Editing a nanobody against a mycobacterial PASTA domain

The target is a PASTA domain-containing protein from Mycolicibacterium, and the sequence used here may be a single domain of it.

Target sequence: MLFAMPDITGMFWAEAEQVLGAAGWSGSVVKEPDVAAGEYSANQIAFQSPAPGQPVEATTKITVRFAQ

The binder is a nanobody (VHH), numbered sequentially along its chain rather than by an antibody scheme.

Starting design: QVQLQESGGGLVQAGGSLRLSCAASGHGFSTYSIGWFRQAPGKEREFVGAIIGNGGFTSYADSVKDRFTISRDNAKNTVYLEMNNLKPEDTAVYYCAASRIPGIIMLEPEAYDYWGQGTQVTVSS

Modelled complex:
């Protein structure tokens, strides 16, 4: 099972988890330190890895940083 | 459920352009991600590109990136594949397919629930 990494920036984690889970993702998430909000509201995802469009498998590790 | 029909295929010279359409009938078109796949003789179906249900995200195979563009018009229940700078290796039957996961682009054909009949694209040198 392989899907293109969605653009989850601007989502809250609950929304992103539902989207990723619907594609069959069950891997680990790594939370890196929060960043200044910039264009986002507090607790929205401001950074993601893998980047949008990159291939993702069910066990791919996803890294996020939230807006402060 | 959705039923899909491709159109716009044909013969075109290398360097030319062609626009394919994928027309959907049935309900809930905007809840489907739509992918384009192609199959050349003797090869497996391969991912060309796709667009999520609300049109906000597209993804393309490396071999067609910067030459192909996918767009959708949910009011007309149609997805378009604009193909530019066509090459002989683009020759294939092109299929559109629908996935019930509207916010995700699945890369494998097995993840798509509904398929069109296909339209032939032939690129001559």
């Amino acid at each position: 099972m392989l899907f293109a990494m969605p653009d989850i920036t601007g989502m809250f984690w609950a929304e992103a988890e539902q989207v990723l889970g619907a594609a069959g993702w069950s891997g680990s998430v790594v939370k890196e330190p929060d960043v200044a909000a910039g264009e986002y509201s507090a607790n929205q995802i401001a950074f993601q890895s893998p980047a949008p469009g990159q291939p993702v498998e069910a066990t791919t590790k996803i890294t996020v940083r939230f807006a402060q | 459920q959705v039923q899909l029909q491709e159109s716009g295929g044909g013969l075109v010279q290398a360097g030319g352009s062609l626009r394919l359409s994928c027309a959907a009938s049935g309900h809930g078109f905007s809840t489907y991600s739509i992918g384009w796949f192609r199959q050349a003789p003797g090869k497996e179906r391969e991912f060309v590109g796709a667009i999520i249900g609300n049109g906000g995200f597209t993804s393309y195979a490396d071999s067609v990136k910067d030459r192909f563009t996918i767009s959708r018009d949910n009011a007309k229940n149609t997805v378009y594949l604009e193909m530019n700078n066509l090459k002989p290796e683009d020759t294939a039957v092109y299929y559109c397919a629908a996935s019930r996961i509207p916010g995700i682009i699945m890369l494998e054909p097995e993840a798509y629930d509904y398929w069109g009949q296909g339209t032939q694209v032939t690129v001559s040198s």

The site on the target is largely nonpolar. It takes in the N-terminal stretch from Met1 to Asp7, a helix face bearing Val19, Ala22 and Ala23, and a patch made of Pro52, Gly53 and Pro55. The binder meets it with CDR3 and part of CDR2.

Every structure and binding outcome here is computed, not measured. Each design is an edit of the best one so far, the incumbent, and is compared with it.

1. The binder's Gly103, in CDR3, only grazes the target's Pro6 and Val19. How does predicted affinity respond to the edit Gly103 to Ala?

Result: Predicted affinity holds steady. The new methyl group rests against Val19, but that small nonpolar contact brings no clear benefit. The starting design remains the incumbent.

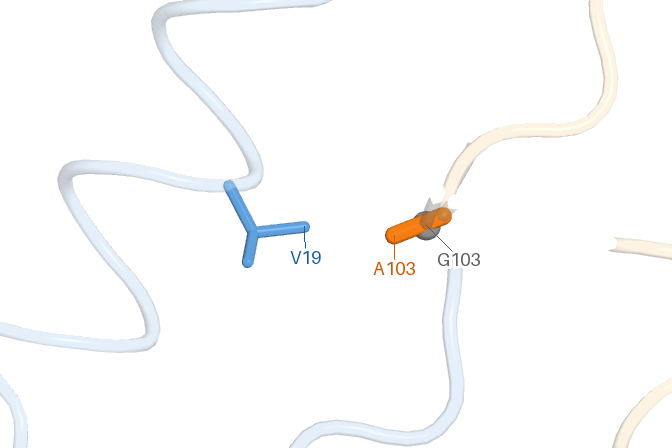
Gly103 to Ala beside the target's Val19, with the old side chain gray, the new one orange and target residues blue. Each close-up shows one of several predicted models, with close polar atoms joined by dashes; the text goes by what most predictions agree on, which may be fewer bonds.

2. The same lightly touching glycine takes a different edit, Gly103 to Thr. Is predicted binding stronger or weaker?

Result: Weaker. The model no longer places the binder with confidence. Since alanine is tolerated, threonine's branched shape or its hydroxyl may be what sits badly near the target's Val19. Gly103 stays.

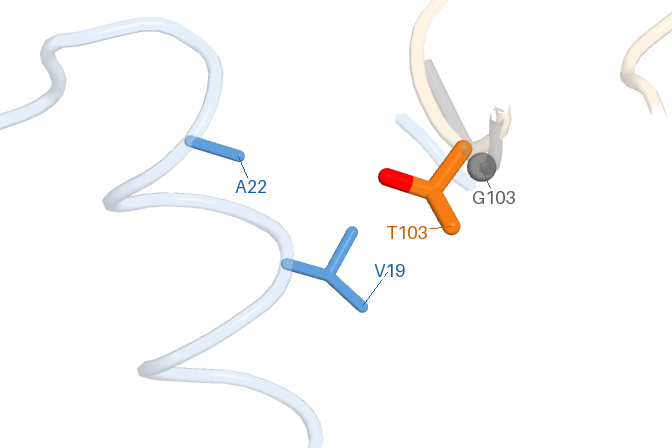
Gly103 to Thr, with the target's Val19 and Ala22.

3. The binder's Leu107, in CDR3, packs against the target's Leu2, Phe3, Ala4 and Pro55, and forms a backbone-to-backbone hydrogen bond with Leu2. Say we make the edit Leu107 to Asn: gain, loss or no real change in predicted binding?

Result: A large loss, with no reliable pose. Asparagine is close to leucine in size but ends in a polar amide, which probably suits these nonpolar neighbors poorly. The edit is dropped.

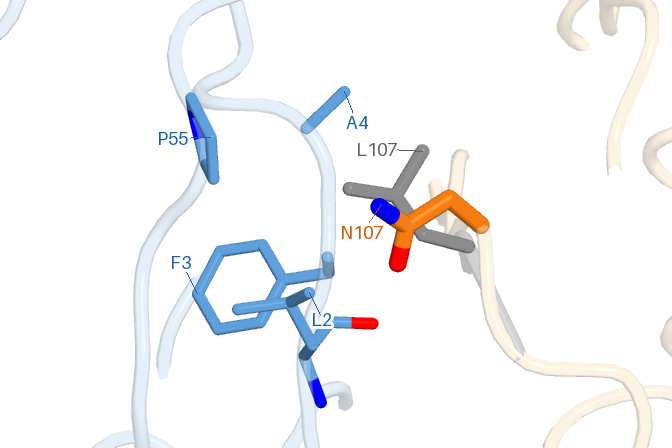
Leu107 to Asn, laid onto the earlier design's pose, with the target's Leu2, Phe3, Ala4 and Pro55.

4. In CDR2, the binder's Phe57 lies against the target's Pro52. Would the binder be expected to bind better or worse after Phe57 to Tyr?

Result: Much worse, apparently, and the predicted arrangement becomes uncertain. Tyrosine keeps the ring and adds only a hydroxyl, so the ring tip may have no room for that group, or no hydrogen-bond partner to offer it. Phe57 stays.

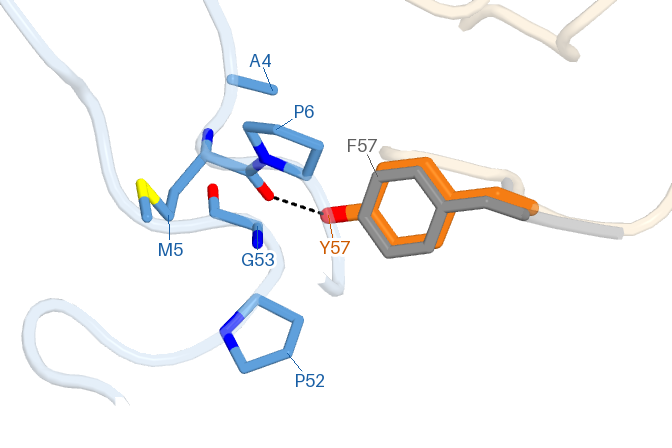
Phe57 to Tyr, with the target's Ala4, Met5, Pro6, Pro52 and Gly53.

5. The binder's Ile104, in CDR3, sits among the target's Phe3, Pro6, Val19 and Ala23. Would you expect Ile104 to Pro to help the binder engage?

Result: No, it should hinder engagement severely. No dependable complex emerges. Proline has less reach than isoleucine and constrains the backbone, so it could both underfill the space beside the helix and distort the loop. The incumbent is unchanged.

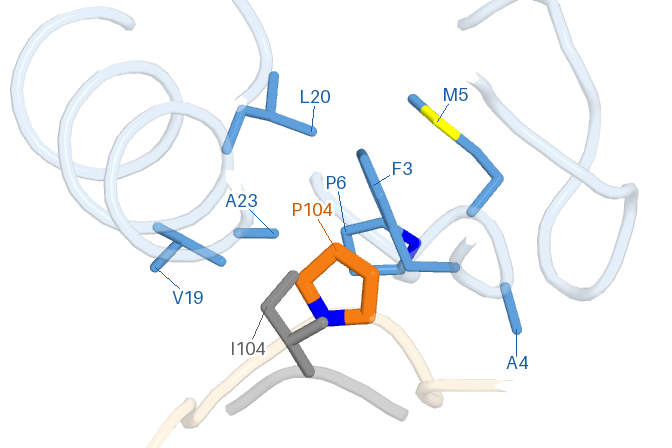
Ile104 to Pro, laid onto the earlier design's pose, with the target's Phe3, Ala4, Met5, Pro6, Val19, Leu20 and Ala23.

6. The binder's Met106, in CDR3, touches the target's Met1 and Phe3. What happens to predicted affinity with Met106 to Trp?

Result: Predicted affinity rises. Tryptophan keeps those contacts and also reaches Ala23, so its broad ring plausibly bridges the N-terminal stretch and the helix. Other binder residues adjust: Phe57 gains the target's Asp7, Ala111 gains Met1, and Ile104 trades Pro6 for Ala22. This design becomes the incumbent.

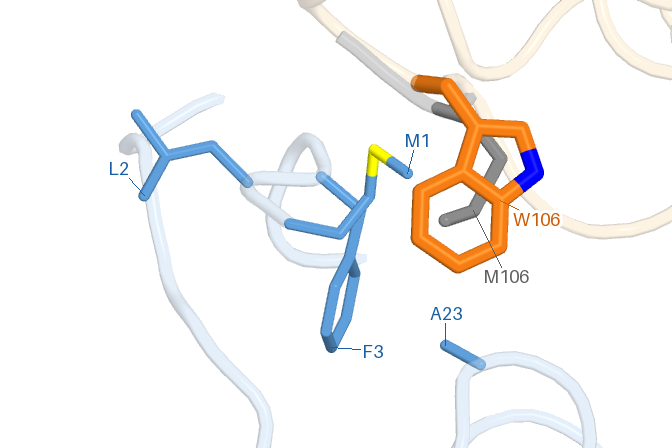
Met106 to Trp, with the target's Met1, Leu2, Phe3 and Ala23.

7. The binder's Gly56, in CDR2, has no consistent contact with the target. Which word fits the predicted binding of the Gly56 to Lys variant, stronger or weaker?

Result: Stronger. Lysine makes no lasting contact either, so the contacts do not explain the gain. An effect on the shape of CDR2 is possible but unproven. The new incumbent carries Lys56 and Trp106.

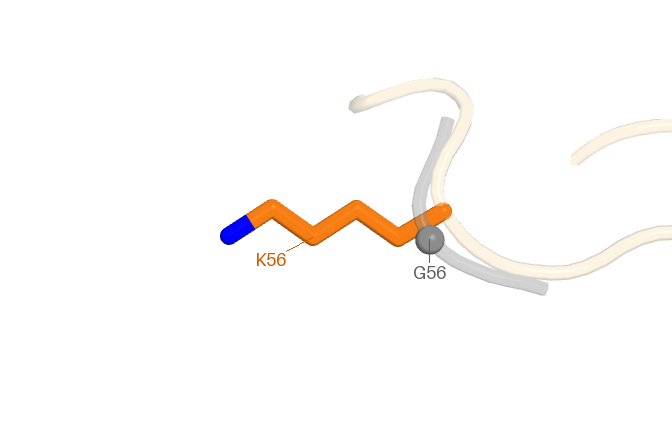
Gly56 to Lys, with no target residue close enough to be drawn.

8. The binder's Leu107 still bonds to the backbone of the target's Leu2 and nestles against Leu2, Phe3, Ala4 and Pro55. Suppose the edit is Leu107 to Gly: is the prediction a gain, a loss or no real change?

Result: A heavy loss, and the binder's position is left in doubt. Glycine could still make the backbone bond, but it removes the side-chain packing and probably loosens the loop. Leu107 is kept.

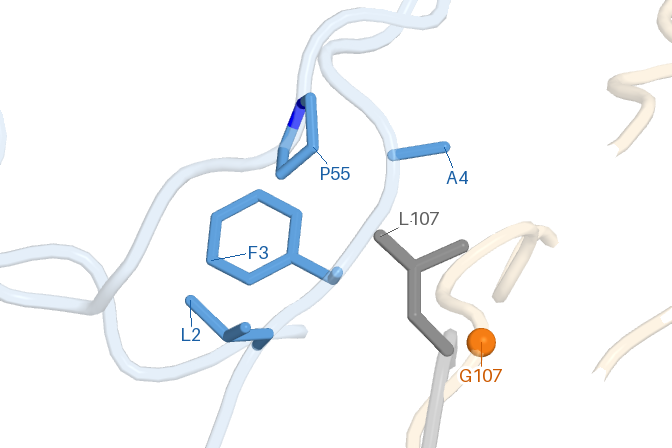
Leu107 to Gly, laid onto the earlier design's pose, with the target's Leu2, Phe3, Ala4 and Pro55.

9. The binder's Ile105, in CDR3, leans on the target's Ala4, and their backbones share a hydrogen bond. Is binding predicted to be better or worse after Ile105 to Ala?

Result: Far worse, with no trustworthy placement. Alanine offers less surface to Ala4. It also lacks isoleucine's branch next to the backbone, which favors an extended shape and may help line up the hydrogen bond. Ile105 stays.

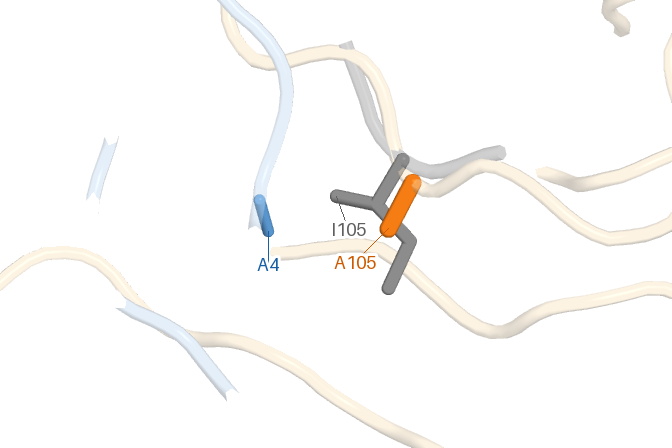
Ile105 to Ala, with the target's Ala4.

10. Consider again the binder's Leu107, in contact with the target's Leu2, Phe3, Ala4 and Pro55. Would you expect Leu107 to Val to help engagement?

Result: No, it should hinder engagement badly, and the model cannot settle on a pose. Valine is nonpolar but shorter, and it branches earlier. Taken with asparagine and glycine, this suggests the spot needs leucine's reach and shape as well as its hydrophobicity. The incumbent stands.

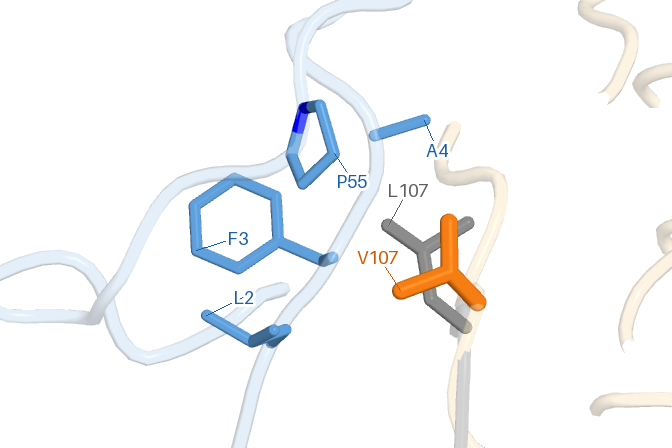
Leu107 to Val, with the target's Leu2, Phe3, Ala4 and Pro55.

11. In the incumbent, the binder's Phe57 touches the target's Pro6, Asp7 and Pro52. How does Phe57 to Leu change predicted affinity?

Result: Predicted affinity falls sharply, and the docking is no longer convincing. Leucine preserves the nonpolar character but not the flat aromatic face, a surface that often packs well against proline rings. The edit is not carried forward.

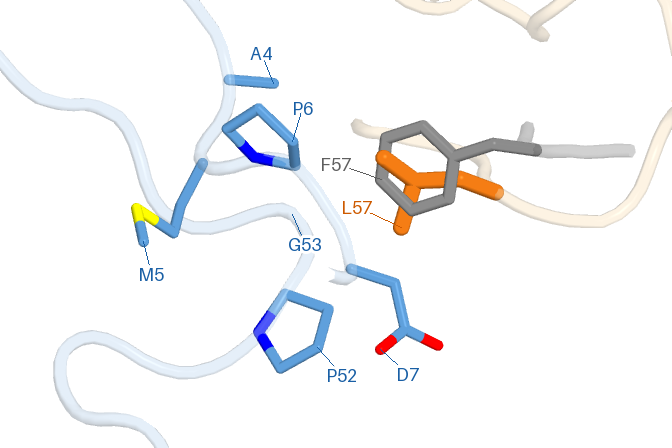
Phe57 to Leu, with the target's Ala4, Met5, Pro6, Asp7, Pro52 and Gly53.

12. The binder's Ser59, in CDR2, just brushes the target's Ala4 and Gly53. Should the Ser59 to Met variant bind more strongly or more weakly?

Result: Much more weakly, in the prediction, with no well-defined complex. A light contact need not mean spare room, and the longer methionine may crowd the target here. Ser59 stays.

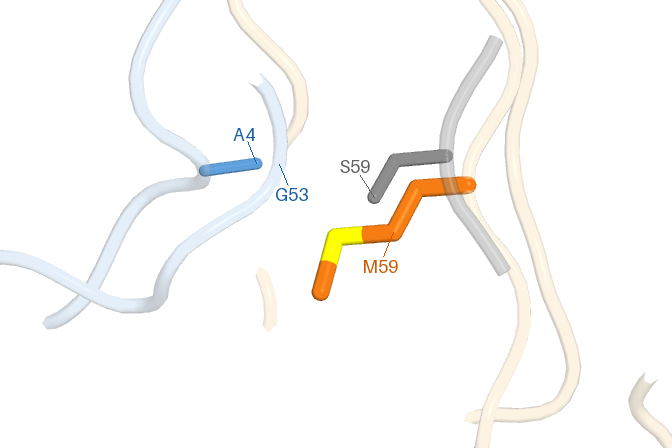
Ser59 to Met, with the target's Ala4 and Gly53.

13. The binder's Phe57 rests on the target's Pro6, Asp7 and Pro52. Say we make the edit Phe57 to Lys: predicted gain, loss or no real change?

Result: A large loss, without a credible pose. Lysine could in principle pair with Asp7, but nothing shows that it does, and it gives up the ring beside the prolines. With tyrosine and leucine also faring badly, a plain aromatic ring seems to be the preference. Phe57 is retained.

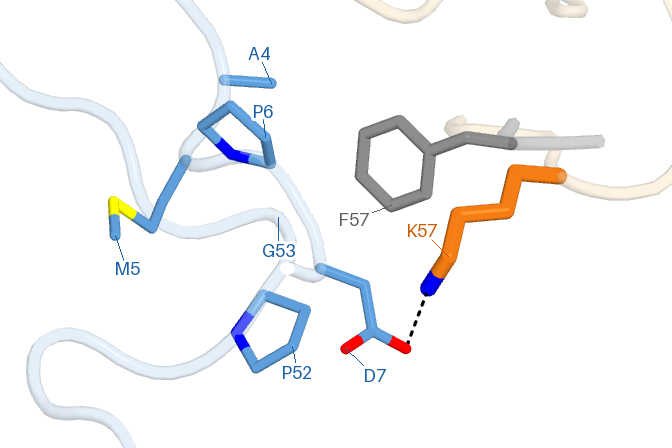
Phe57 to Lys, with the target's Ala4, Met5, Pro6, Asp7, Pro52 and Gly53.

14. The binder's Ser59 again starts in faint contact with the target's Ala4 and Gly53. Would predicted binding be better or worse after Ser59 to Tyr?

Result: Far worse, and the model is unsure where the binder sits. Tyrosine has a hydroxyl, as serine does, but carries it on a bulky ring. Both larger replacements do poorly, which points to limited space. The incumbent holds.

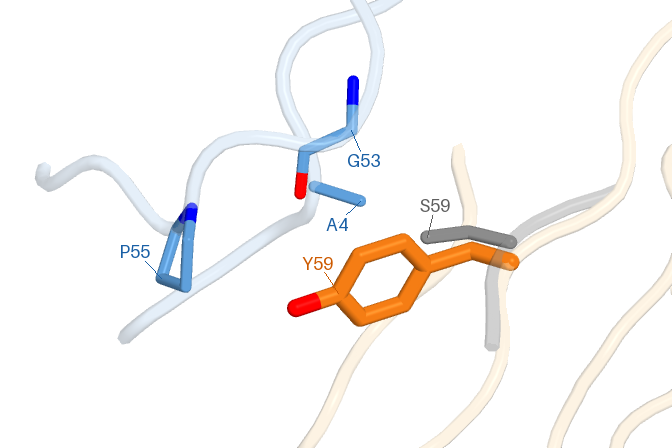
Ser59 to Tyr, with the target's Ala4, Gly53 and Pro55.

15. The binder's Glu108, in CDR3, packs against the target's Met1 and Leu2 and hydrogen-bonds to the Leu2 backbone. Would you expect Glu108 to Asp to help the binder engage?

Result: No, it should hinder engagement. Aspartate keeps the hydrogen bond and the Met1 contact but no longer packs against Leu2, and the binder's Leu107 loses touch with Ala4. With the charge unchanged, the likely cause is the shorter side chain, which may tug the loop out of place. Glu108 stays.

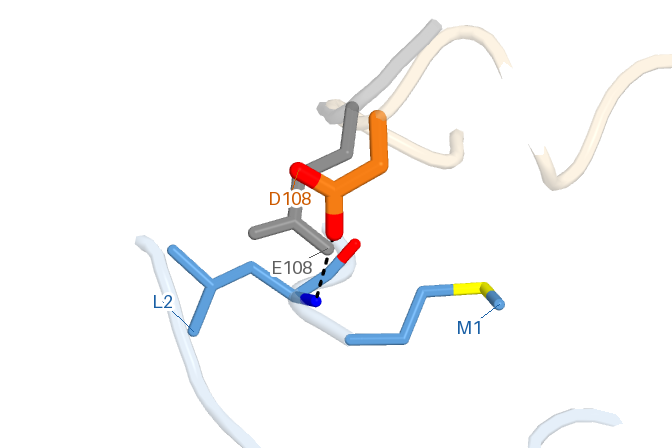
Glu108 to Asp, with the target's Met1 and Leu2.

16. The binder's Ile101, in CDR3, lies against Ala22 on the target's helix. What does Ile101 to Val do to predicted affinity?

Result: Predicted affinity rises sharply. Valine still touches Ala22, while the binder's Glu108 loses its hydrogen bond to the Leu2 backbone. These contacts do not account for the gain, though a smaller side chain may let the loop settle more comfortably against the helix. This design becomes the incumbent.

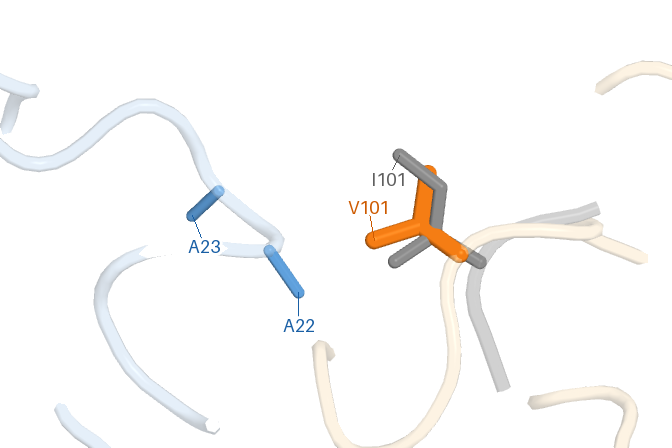
Ile101 to Val, with the target's Ala22 and Ala23.

The best design overall combines Gly56 to Lys, Ile101 to Val and Met106 to Trp. It is predicted to bind far better than the starting design, and its interface is modelled with confidence.

Final design: QVQLQESGGGLVQAGGSLRLSCAASGHGFSTYSIGWFRQAPGKEREFVGAIIGNGKFTSYADSVKDRFTISRDNAKNTVYLEMNNLKPEDTAVYYCAASRVPGIIWLEPEAYDYWGQGTQVTVSS

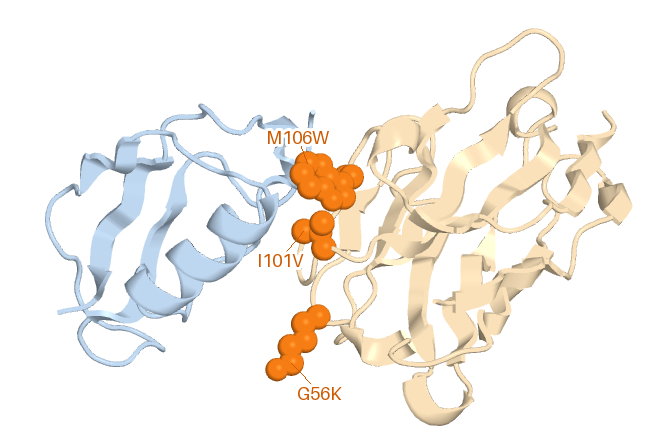
The whole final complex, with the target pale blue, the binder pale orange and the side chains that differ from the start as orange spheres.

What does this target want from a binder? The predictions favor a CDR3 that runs along the target's N-terminal stretch, with backbone hydrogen bonds from binder Ile105 to Ala4 and from binder Leu107 to Leu2. Nonpolar side chains carry the packing: isoleucine at 104 between Phe3 and the helix, isoleucine at 105 on Ala4, tryptophan at 106 across Met1, Phe3 and Ala23, and leucine at 107 reaching Pro55. At 101, the more compact valine is favored against Ala22. Glutamate is preferred to aspartate at 108, although its hydrogen bond appears dispensable.

In CDR2, the predictions favor phenylalanine at 57, which in the final model touches the target's Ala4 through Asp7 and Pro52. Lysine at 56 is also favored, for reasons that remain unclear.

They count against shortening 105 or 107, a polar residue at 107, proline at 104, and tyrosine, leucine or lysine at 57. Where the binder only skims the target, they favor staying small: serine at 59, and glycine or alanine at 103.